# Editing an antibody Fv against a DUF5659 protein

The starting design is an antibody Fv that sits across a loop and a neighbouring helical patch of a DUF5659 domain-containing protein from Candidatus Uhrbacteria.

Target: MKNEIVKNSDLGVSACWLAKGGILERLEPIDHRRVAFVFQLEDWMKADEQRFWNDTLLINAKAYFSAIKELKLRLHASSGTTL

Starting design: VH: EVQLVQSGGGLVQPGRSLRLSCTASGFTFSESEMSWVRQAPGKGLEWVGFIRNKGDNYTTEYAASVKGRFTISRDDSKSIAYLQMNSLKTEDTAVYYCTRDTWNSSYWGQGTLVTVSS VL: DVVMTQSPLSLPVTPGEPASISCRSSQSLLNEFDFNLLDWYLQKPGQSPQLLIYLASRRTSGVPDRFSGSGSGTDFTLKISRVEAEDVGVYYCMQAIDESSYTFGPGTKVDIK

Computed backbone of the complex, before any changes:
């Protein structure tokens, strides 16, 4: 199977993907202010992104909160390293 | 190693048009966003707008002062960003810079003077 | 638009002494990731602007340790611990919280004497 990827710079969508078991491959800088979260592509991810923006996505509250904290930790820890 | 070399500019009358070019080298141009910033003589810096890369469908944003009159475009095969300036006004007189940001730095062209005067 | 102000607008300095520049924004520059989207640029006489500090406190590659940025939310400071003659120029802060309307401060002219 090819290792296809999907990227998103939105914290909310990316935390939803992580909370539902998405595999975060890397952080990829867009510029000196922003990064994209790069995930291994899974077929449910695009649909859940749509549900997120349509206010219909259901997710485990603690898993989502933990995912947000993990993404922020990962992003703040990456400063000064090649992404 | 990153270089942004600008060309175009000059003296034009109000109401006329001018196109500035920014030729890039030393990075993967097609994956970068490109911005324009201007500086009126003796004044501060003013952001003009930017153009996103192909992955973001080349979308653009513009400062209110130029929206509808200026168009930012790019040619990824030639690594050139363009600023098309239409319906020029005297208040558009400035040095125009093209810029590119990286994860820990910012690169600026040498600047191109545009003078709009009757 | 996010309004940026700077203080002072003119800052005469003696080489070897410290200098401090204040920047304030009309809105918080703290984003959802808890980064402050505030840049500091230096434009030396006759040159294009150069990025010194990004994310309020991070030095660009090649910028000396005597430059430091601090602050959060709406209040930011650029400090030069020991001013050198090459530090002369105009210092601008810039907010990037609103991608559709980036705005610079008015500039602080740093000059010798």
């Amino acid at each position: 199977m090819k290792n296809e990827i999907v990227k998103n710079s939105d914290l909310g969508v990316s935390a939803c993907w992580l909370a539902k078991g998405g595999i975060l491959e890397r952080l990829e800088p867009i510029d000196h202010r922003r990064v994209a979260f790069v995930f291994q592509l899974e077929d449910w991810m695009k649909a859940d992104e749509q549900r997120f923006w349509n206010d219909t996505l259901l997710i485990n509250a603690k898993a989502y909160f933990s995912a947000i904290k993990e993404l922020k930790l990962r992003l703040h820890a990456s400063s000064g390293t090649t992404l | 190693e990153v270089q942004l070399v600008q060309s175009g500019g000059g003296l034009v009358q109000p109401g006329r048009s001018l196109r500035l070019s920014c030729t890039a080298s030393g990075f993967t141009f097609s994956e970068s966003e490109m911005s324009w910033v201007r500086q009126a003589p003796g004044k501060g810096l003013e952001w003009v707008g930017f153009i996103r890369n192909k992955g973001d469908n080349y979308t653009t944003e513009y400062a209110a002062s130029v929206k509808g009159r200026f168009t930012i475009s790019r040619d990824d095969s030639k690594s050139i960003a363009y600023l098309q300036m239409n319906s020029l006004k005297t208040e558009d007189t400035a040095v125009y810079y093209c810029t590119r940001d990286t994860w820990n730095s910012s690169y600026w062209g040498q600047g191109t003077l545009v003078t709009v005067s009757s | 638009d996010v309004v940026m102000t700077q203080s002072p607008l003119s800052l005469p300095v003696t080489p070897g002494e410290p200098a401090s520049i204040s920047c304030r924004s009309s809105q918080s520059l703290l984003n959802e990731f808890d980064f402050n989207l505030l840049d500091w640029y230096l434009q030396k006489p006759g040159q294009s602007p150069q990025l010194l500090i990004y994310l309020a406190s991070r030095r660009t590659s090649g910028v000396p340790d005597r430059f430091s940025g601090s602050g959060s939310g709406t209040d930011f400071t650029l400090k030069i611990s020991r001013v050198e003659a090459e530090d002369v120029g105009v210092y601008y802060c810039m907010q990037a919280i609103d991608e559709s309307s980036y705005t610079f401060g008015p500039g602080t002219k740093v000059d010798i004497k």

All structures and outcomes here are model predictions, untested by experiment. Numbering is sequential along each chain. Antibody residues carry HC (heavy chain) or LC (light chain); unprefixed residues are the target's.

At the target loop, HC E33 forms a salt bridge with R34, while HC D101 and LC D39 pair with R33 and touch H32. At the helical patch, LC F33 rests against L11, F37 and L75, LC F35 meets L75 and H76, and LC D34 pairs with K72.

## 1. What do HC W103I and LC F33L do?

The variant is predicted to bind better and becomes the working design. In CDR-H3, isoleucine keeps tryptophan's contact with P29, adding T82 and a backbone hydrogen bond to H32. In CDR-L1, leucine retains L11 and L75 but loses F37. Smaller hydrophobic side chains may let the backbone settle closer, though neither edit is tested alone.

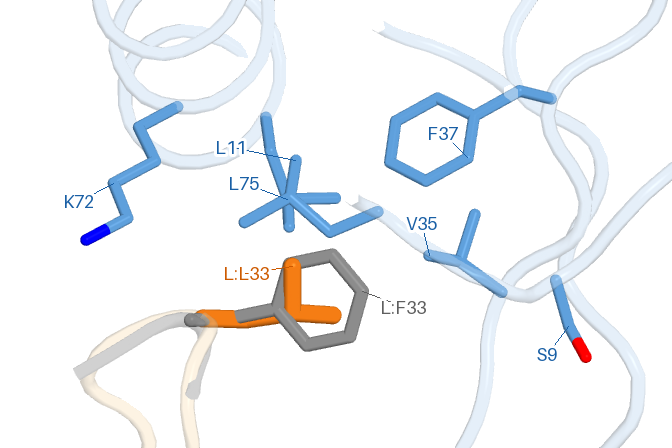
LC F33L near L11, F37 and L75, with the old side chain gray, the new one orange and target residues blue. Dashes in these pictures mark polar contacts in a single prediction; the description keeps to bonds found in a majority of the models.

## 2. How do LC Y54S and LC L55Y fare?

They rank far lower. Framework serine gives up tyrosine's packing against H32, while the new CDR-L2 tyrosine reaches S79 and the R33 backbone. The antibody shifts and loses HC salt bridges to R33 and R34, which may outweigh those gains.

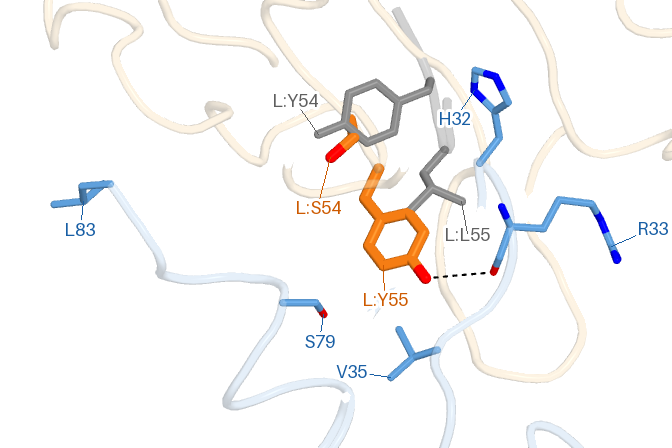
LC L55Y and LC Y54S near H32, R33 and S79.

## 3. What follows from LC F35I and LC L55P?

Predicted binding is worse. In CDR-L1, phenylalanine spans L75, H76 and L83, whereas isoleucine reaches only L75. Proline makes no lasting contact and may constrain CDR-L2. The pose moves, separating HC D101 from its salt-bridge partner R33.

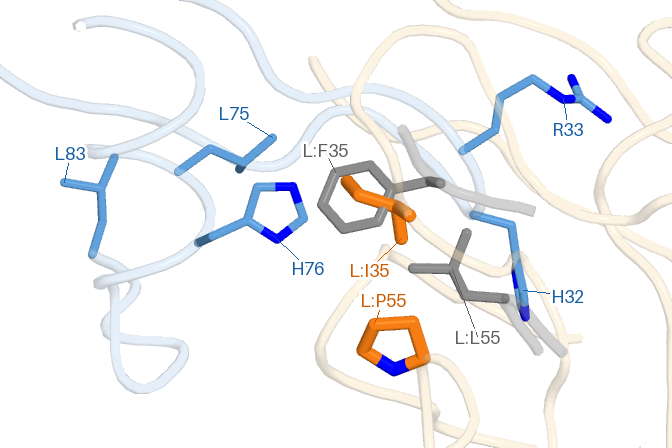
LC F35I and LC L55P near L75, H76 and L83.

## 4. What about HC D101K, LC I97H and LC Y102M?

This combination ranks higher and is carried forward. The CDR-H3 lysine gives up aspartate's salt bridge to R33 but stays against H32 and gains a backbone hydrogen bond to it. In CDR-L3, the backbone of LC H97 now bonds to R33, and LC M102 meets H32. The shifted pose also brings HC E33 onto H32, so enclosing that histidine may compensate for lost charge pairs.

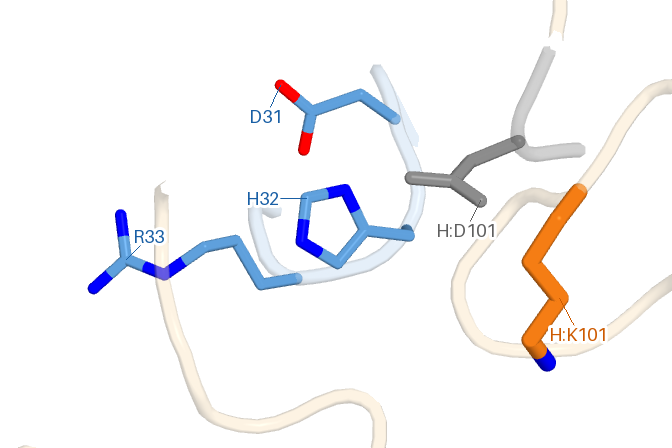
HC D101K beside D31, H32 and R33.

## 5. How do HC I103R and LC N31D compare?

They rank below the working design. Isoleucine lies against R33 and R34; arginine touches R33 and V35 and bonds to the R33 backbone. Its positive charge may suit this arginine-rich loop poorly. The CDR-L1 aspartate, like asparagine, only grazes R33.

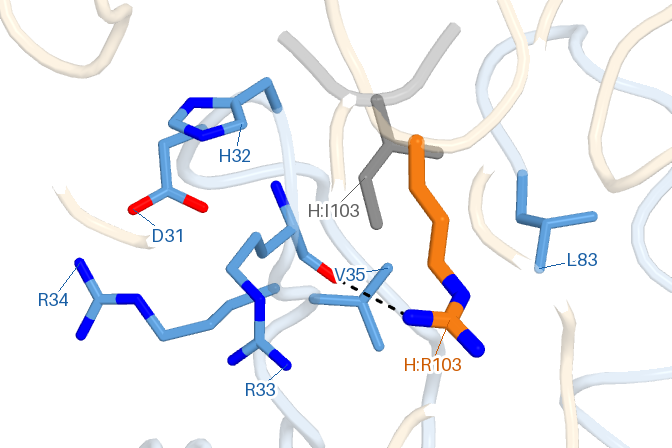
HC I103R near R33, R34 and V35.

## 6. What happens with LC E32R and LC R58K?

The pair is predicted to be deleterious. In CDR-L2, lysine keeps the charge but loses arginine's hydrogen bond to the L83 backbone, perhaps through shorter reach. Other LC contacts with L83 also disappear. The CDR-L1 charge reversal stays at the fringe, near K72.

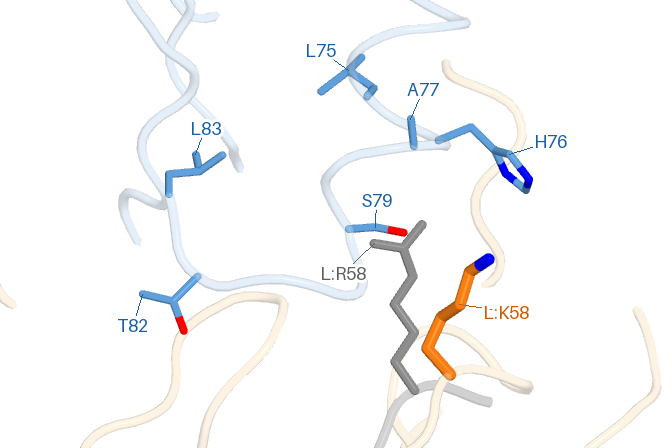
LC R58K near H76 and L83.

## 7. Where do HC I103N and LC F35V lead?

The variant ranks far lower. It cannot be placed reliably on the target, so its contacts are unknown. Polar asparagine and short valine plausibly weaken packing at the loop and the helical patch together.

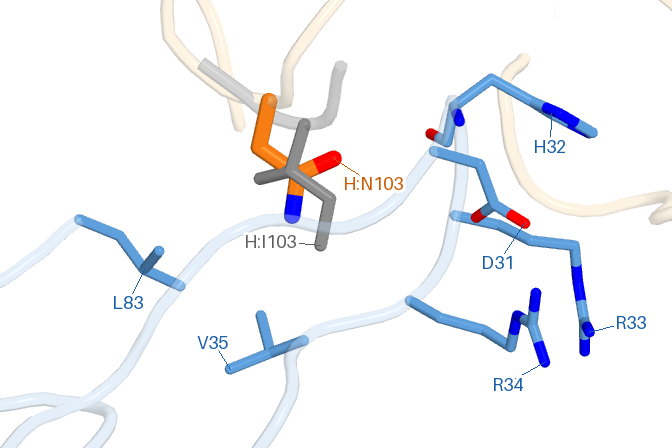
HC I103N overlaid on the earlier pose, near D31, R33 and R34.

## 8. What is the effect of HC I103H and HC N104L?

Binding is predicted to be far worse. In CDR-H3, histidine keeps the backbone bond to D31 and trades R34 for P29 and V35, while leucine reaches S79. LC contacts with L83 are lost, but the contacts do not readily explain so large a drop.

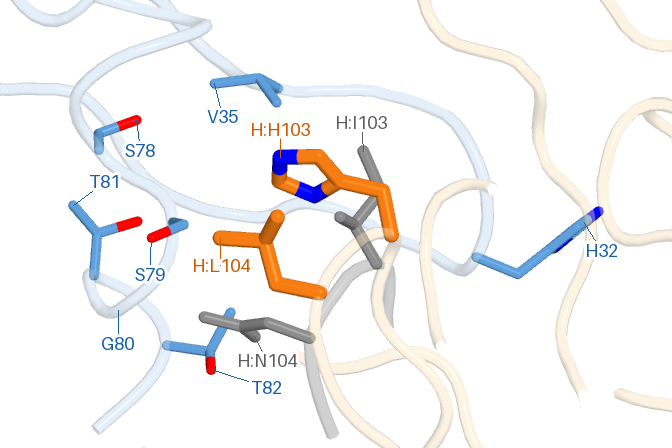
HC I103H and HC N104L near H32, V35 and S79.

## 9. How does the design respond to HC F50S and LC D34H?

It ranks far lower, and its placement is uncertain. The edits remove a CDR-H2 ring that rests against H32 and the CDR-L1 negative charge that pairs with K72. Either loss could matter.

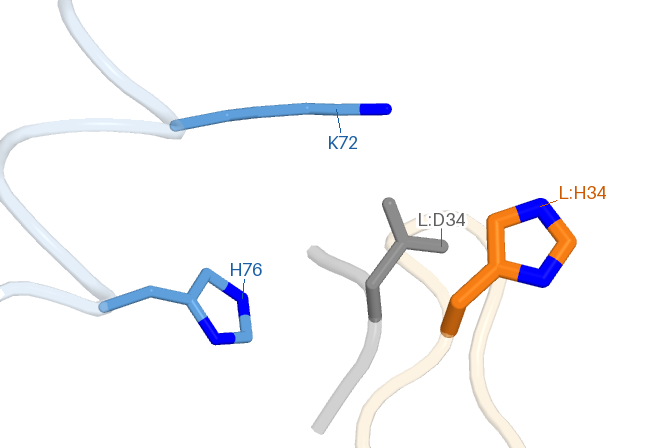
LC D34H overlaid on the earlier pose, near K72 and H76.

## 10. What comes of LC E32I, LC D34E and LC D98W?

Together they are predicted to be strongly deleterious, with no dependable pose. Glutamate preserves the charge facing K72, but its extra length may spoil the geometry. Bulky tryptophan could disturb CDR-L3, whose backbone bonds to H32 here. Isoleucine replaces a residue that hardly meets the target.

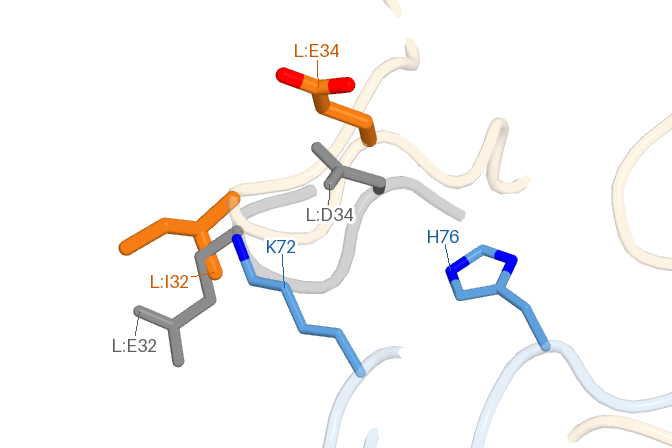
LC E32I and LC D34E overlaid on the earlier pose, near K72 and H76.

## 11. What do LC N31G, LC R58L and LC D98Q change?

The variant is predicted to bind worse. Glutamine preserves the backbone bond to H32, but leucine cannot replace arginine's hydrogen bond to L83, and glycine loses a faint contact with R33. HC I103 also stops packing against R33 and R34, which may contribute.

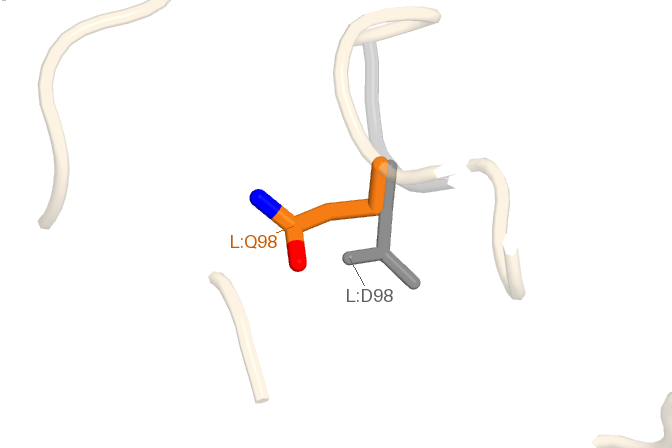
LC D98Q, with no target residue close enough to draw.

## 12. How do HC E33T, HC I103K and LC E99Q perform?

They rank far lower, and the model cannot settle on a pose. In the working design, HC E33 in CDR-H1 hydrogen-bonds to H32 and LC E99 in CDR-L3 lies against R33. Removing both acids while adding lysine may make the surface too positive for R33 and R34.

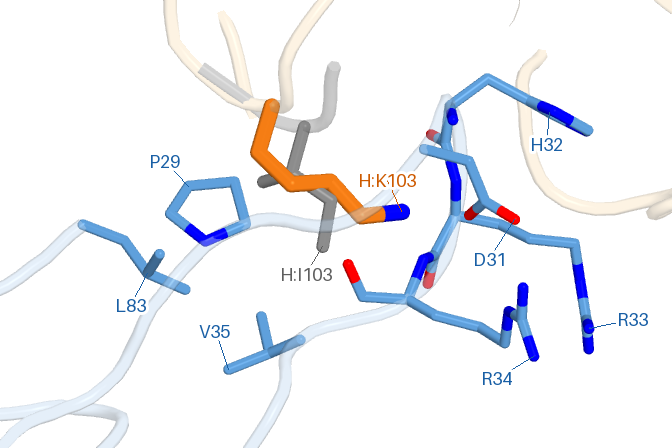
HC I103K overlaid on the earlier pose, near R33 and R34.

## 13. What happens with HC N53R and LC F35L?

The pair is predicted to be beneficial and joins the working design. In CDR-H2, arginine lies against I30, which asparagine only brushes, although it brings like charge near R34. Leucine loses L83 but holds both L75 and H76, unlike isoleucine in variant 3. Nearby, LC L33 regains F37. Improved fit at either site could explain the result.

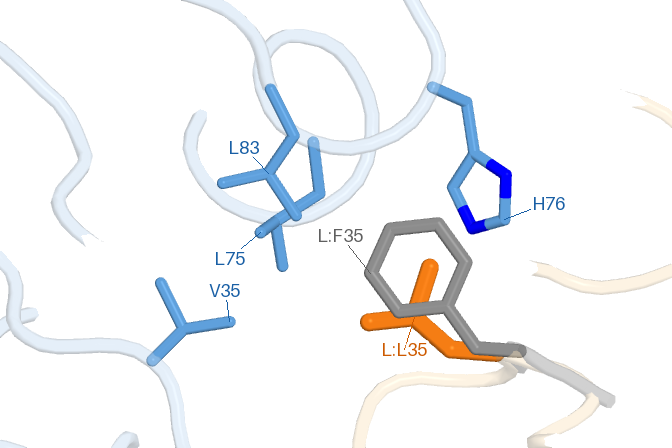
LC F35L near L75, H76 and L83.

## 14. What about HC D56G and HC I103M?

This variant ranks lower. Glycine removes a CDR-H2 salt bridge to R34. Methionine keeps isoleucine's contacts and adds L83, apparently too little to offset that loss and reduced LC packing against F37 and L75.

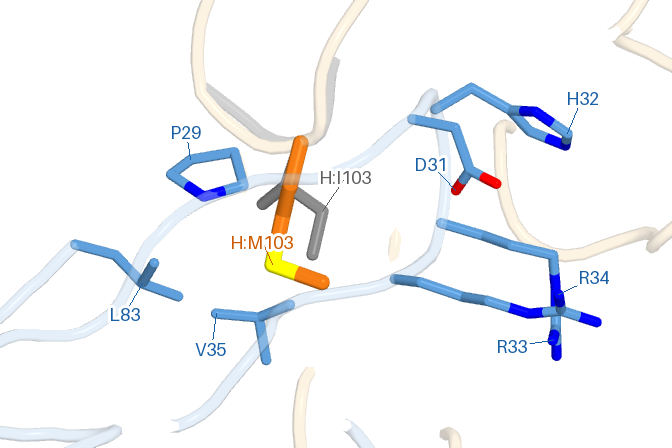
HC I103M near R33, R34, V35 and L83.

## 15. How do HC E31Q and HC D56G fare?

They are predicted to bind far worse. The R34 salt bridge disappears again, as does the contact between LC L35 and L75, suggesting that HC D56 is useful. The CDR-H1 glutamine, like glutamate, only skims I30, so contacts leave the larger drop unexplained.

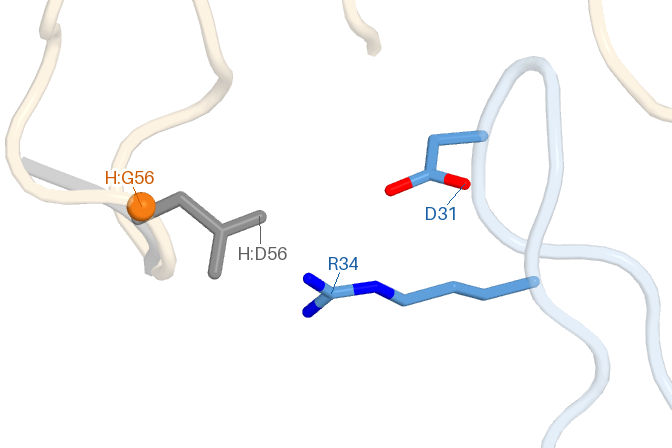
HC D56G near D31 and R34.

## 16. What follows from HC E33Q, LC L33Y and LC A96S?

The combination is predicted to be deleterious. Glutamine keeps the hydrogen bond to H32 but no longer packs against it. Tyrosine retains leucine's contacts and bonds to the S9 backbone, while the CDR-L3 serine bonds to the H32 backbone. These added bonds may not repay the cost of burying polar groups.

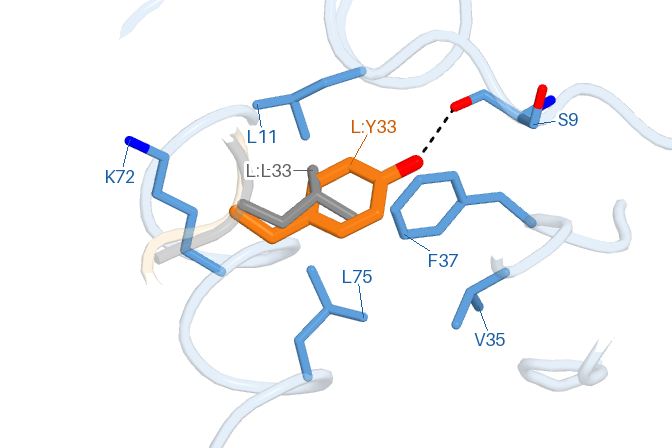
LC L33Y near S9, L11, F37 and L75.

## 17. What do LC L35G and LC L55G do?

The variant ranks far lower. Neither glycine holds a target contact: packing against L75 and H76 vanishes, along with a marginal touch on L83. LC D34 also loses its salt bridge to K72, suggesting that LC L35 helps position its neighbours.

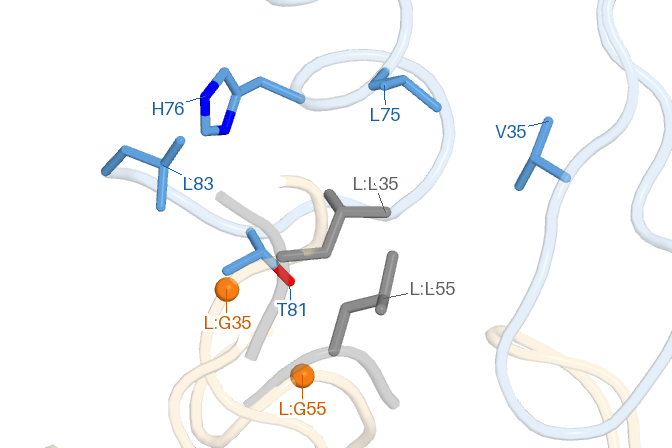
LC L35G and LC L55G near L75, H76 and L83.

## What this target wants from a binder

The best design is variant 13, which ranks far higher than the start and has a confidently predicted interface. It carries HC N53R, HC D101K, HC W103I, LC F33L, LC F35L, LC I97H and LC Y102M.

Final design: VH: EVQLVQSGGGLVQPGRSLRLSCTASGFTFSESEMSWVRQAPGKGLEWVGFIRRKGDNYTTEYAASVKGRFTISRDDSKSIAYLQMNSLKTEDTAVYYCTRKTINSSYWGQGTLVTVSS VL: DVVMTQSPLSLPVTPGEPASISCRSSQSLLNELDLNLLDWYLQKPGQSPQLLIYLASRRTSGVPDRFSGSGSGTDFTLKISRVEAEDVGVYYCMQAHDESSMTFGPGTKVDIK

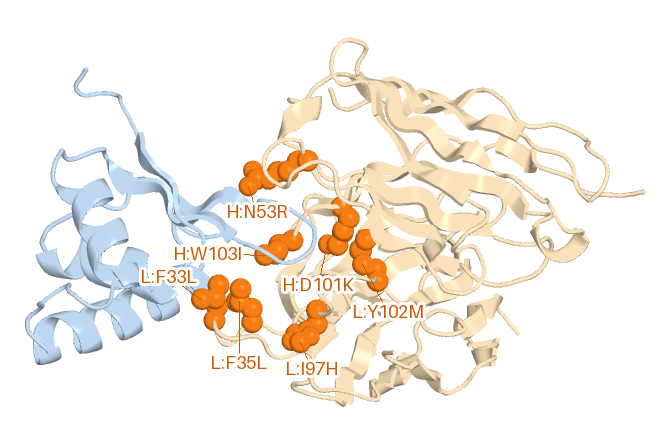
The final complex, with the target pale blue, the binder pale orange and side chains that differ from the start as orange spheres.

Because edits come in groups, preferences at single positions are inferences. At the target loop, the predictions favor surrounding H32 with a hydrogen-bonding acid at HC E33 and packing from HC F50, HC K101 and LC M102. They also favor a branched hydrophobic side chain at HC I103, an acid at HC D56 facing R34, and a long side chain at HC R53 reaching I30.

At the helical patch, they favor the leucines LC L33 and LC L35 against L11, F37, L75 and H76, a short acid at LC D34 for K72, and LC R58 donating a hydrogen bond to the target backbone.

They disfavor polar or positive replacements for HC I103, valine, isoleucine or glycine in place of LC L35, and removal of the acids facing R34 and K72 in the final pose. Added contacts alone do not ensure better predicted binding; the favored design holds the loop and the helical patch together.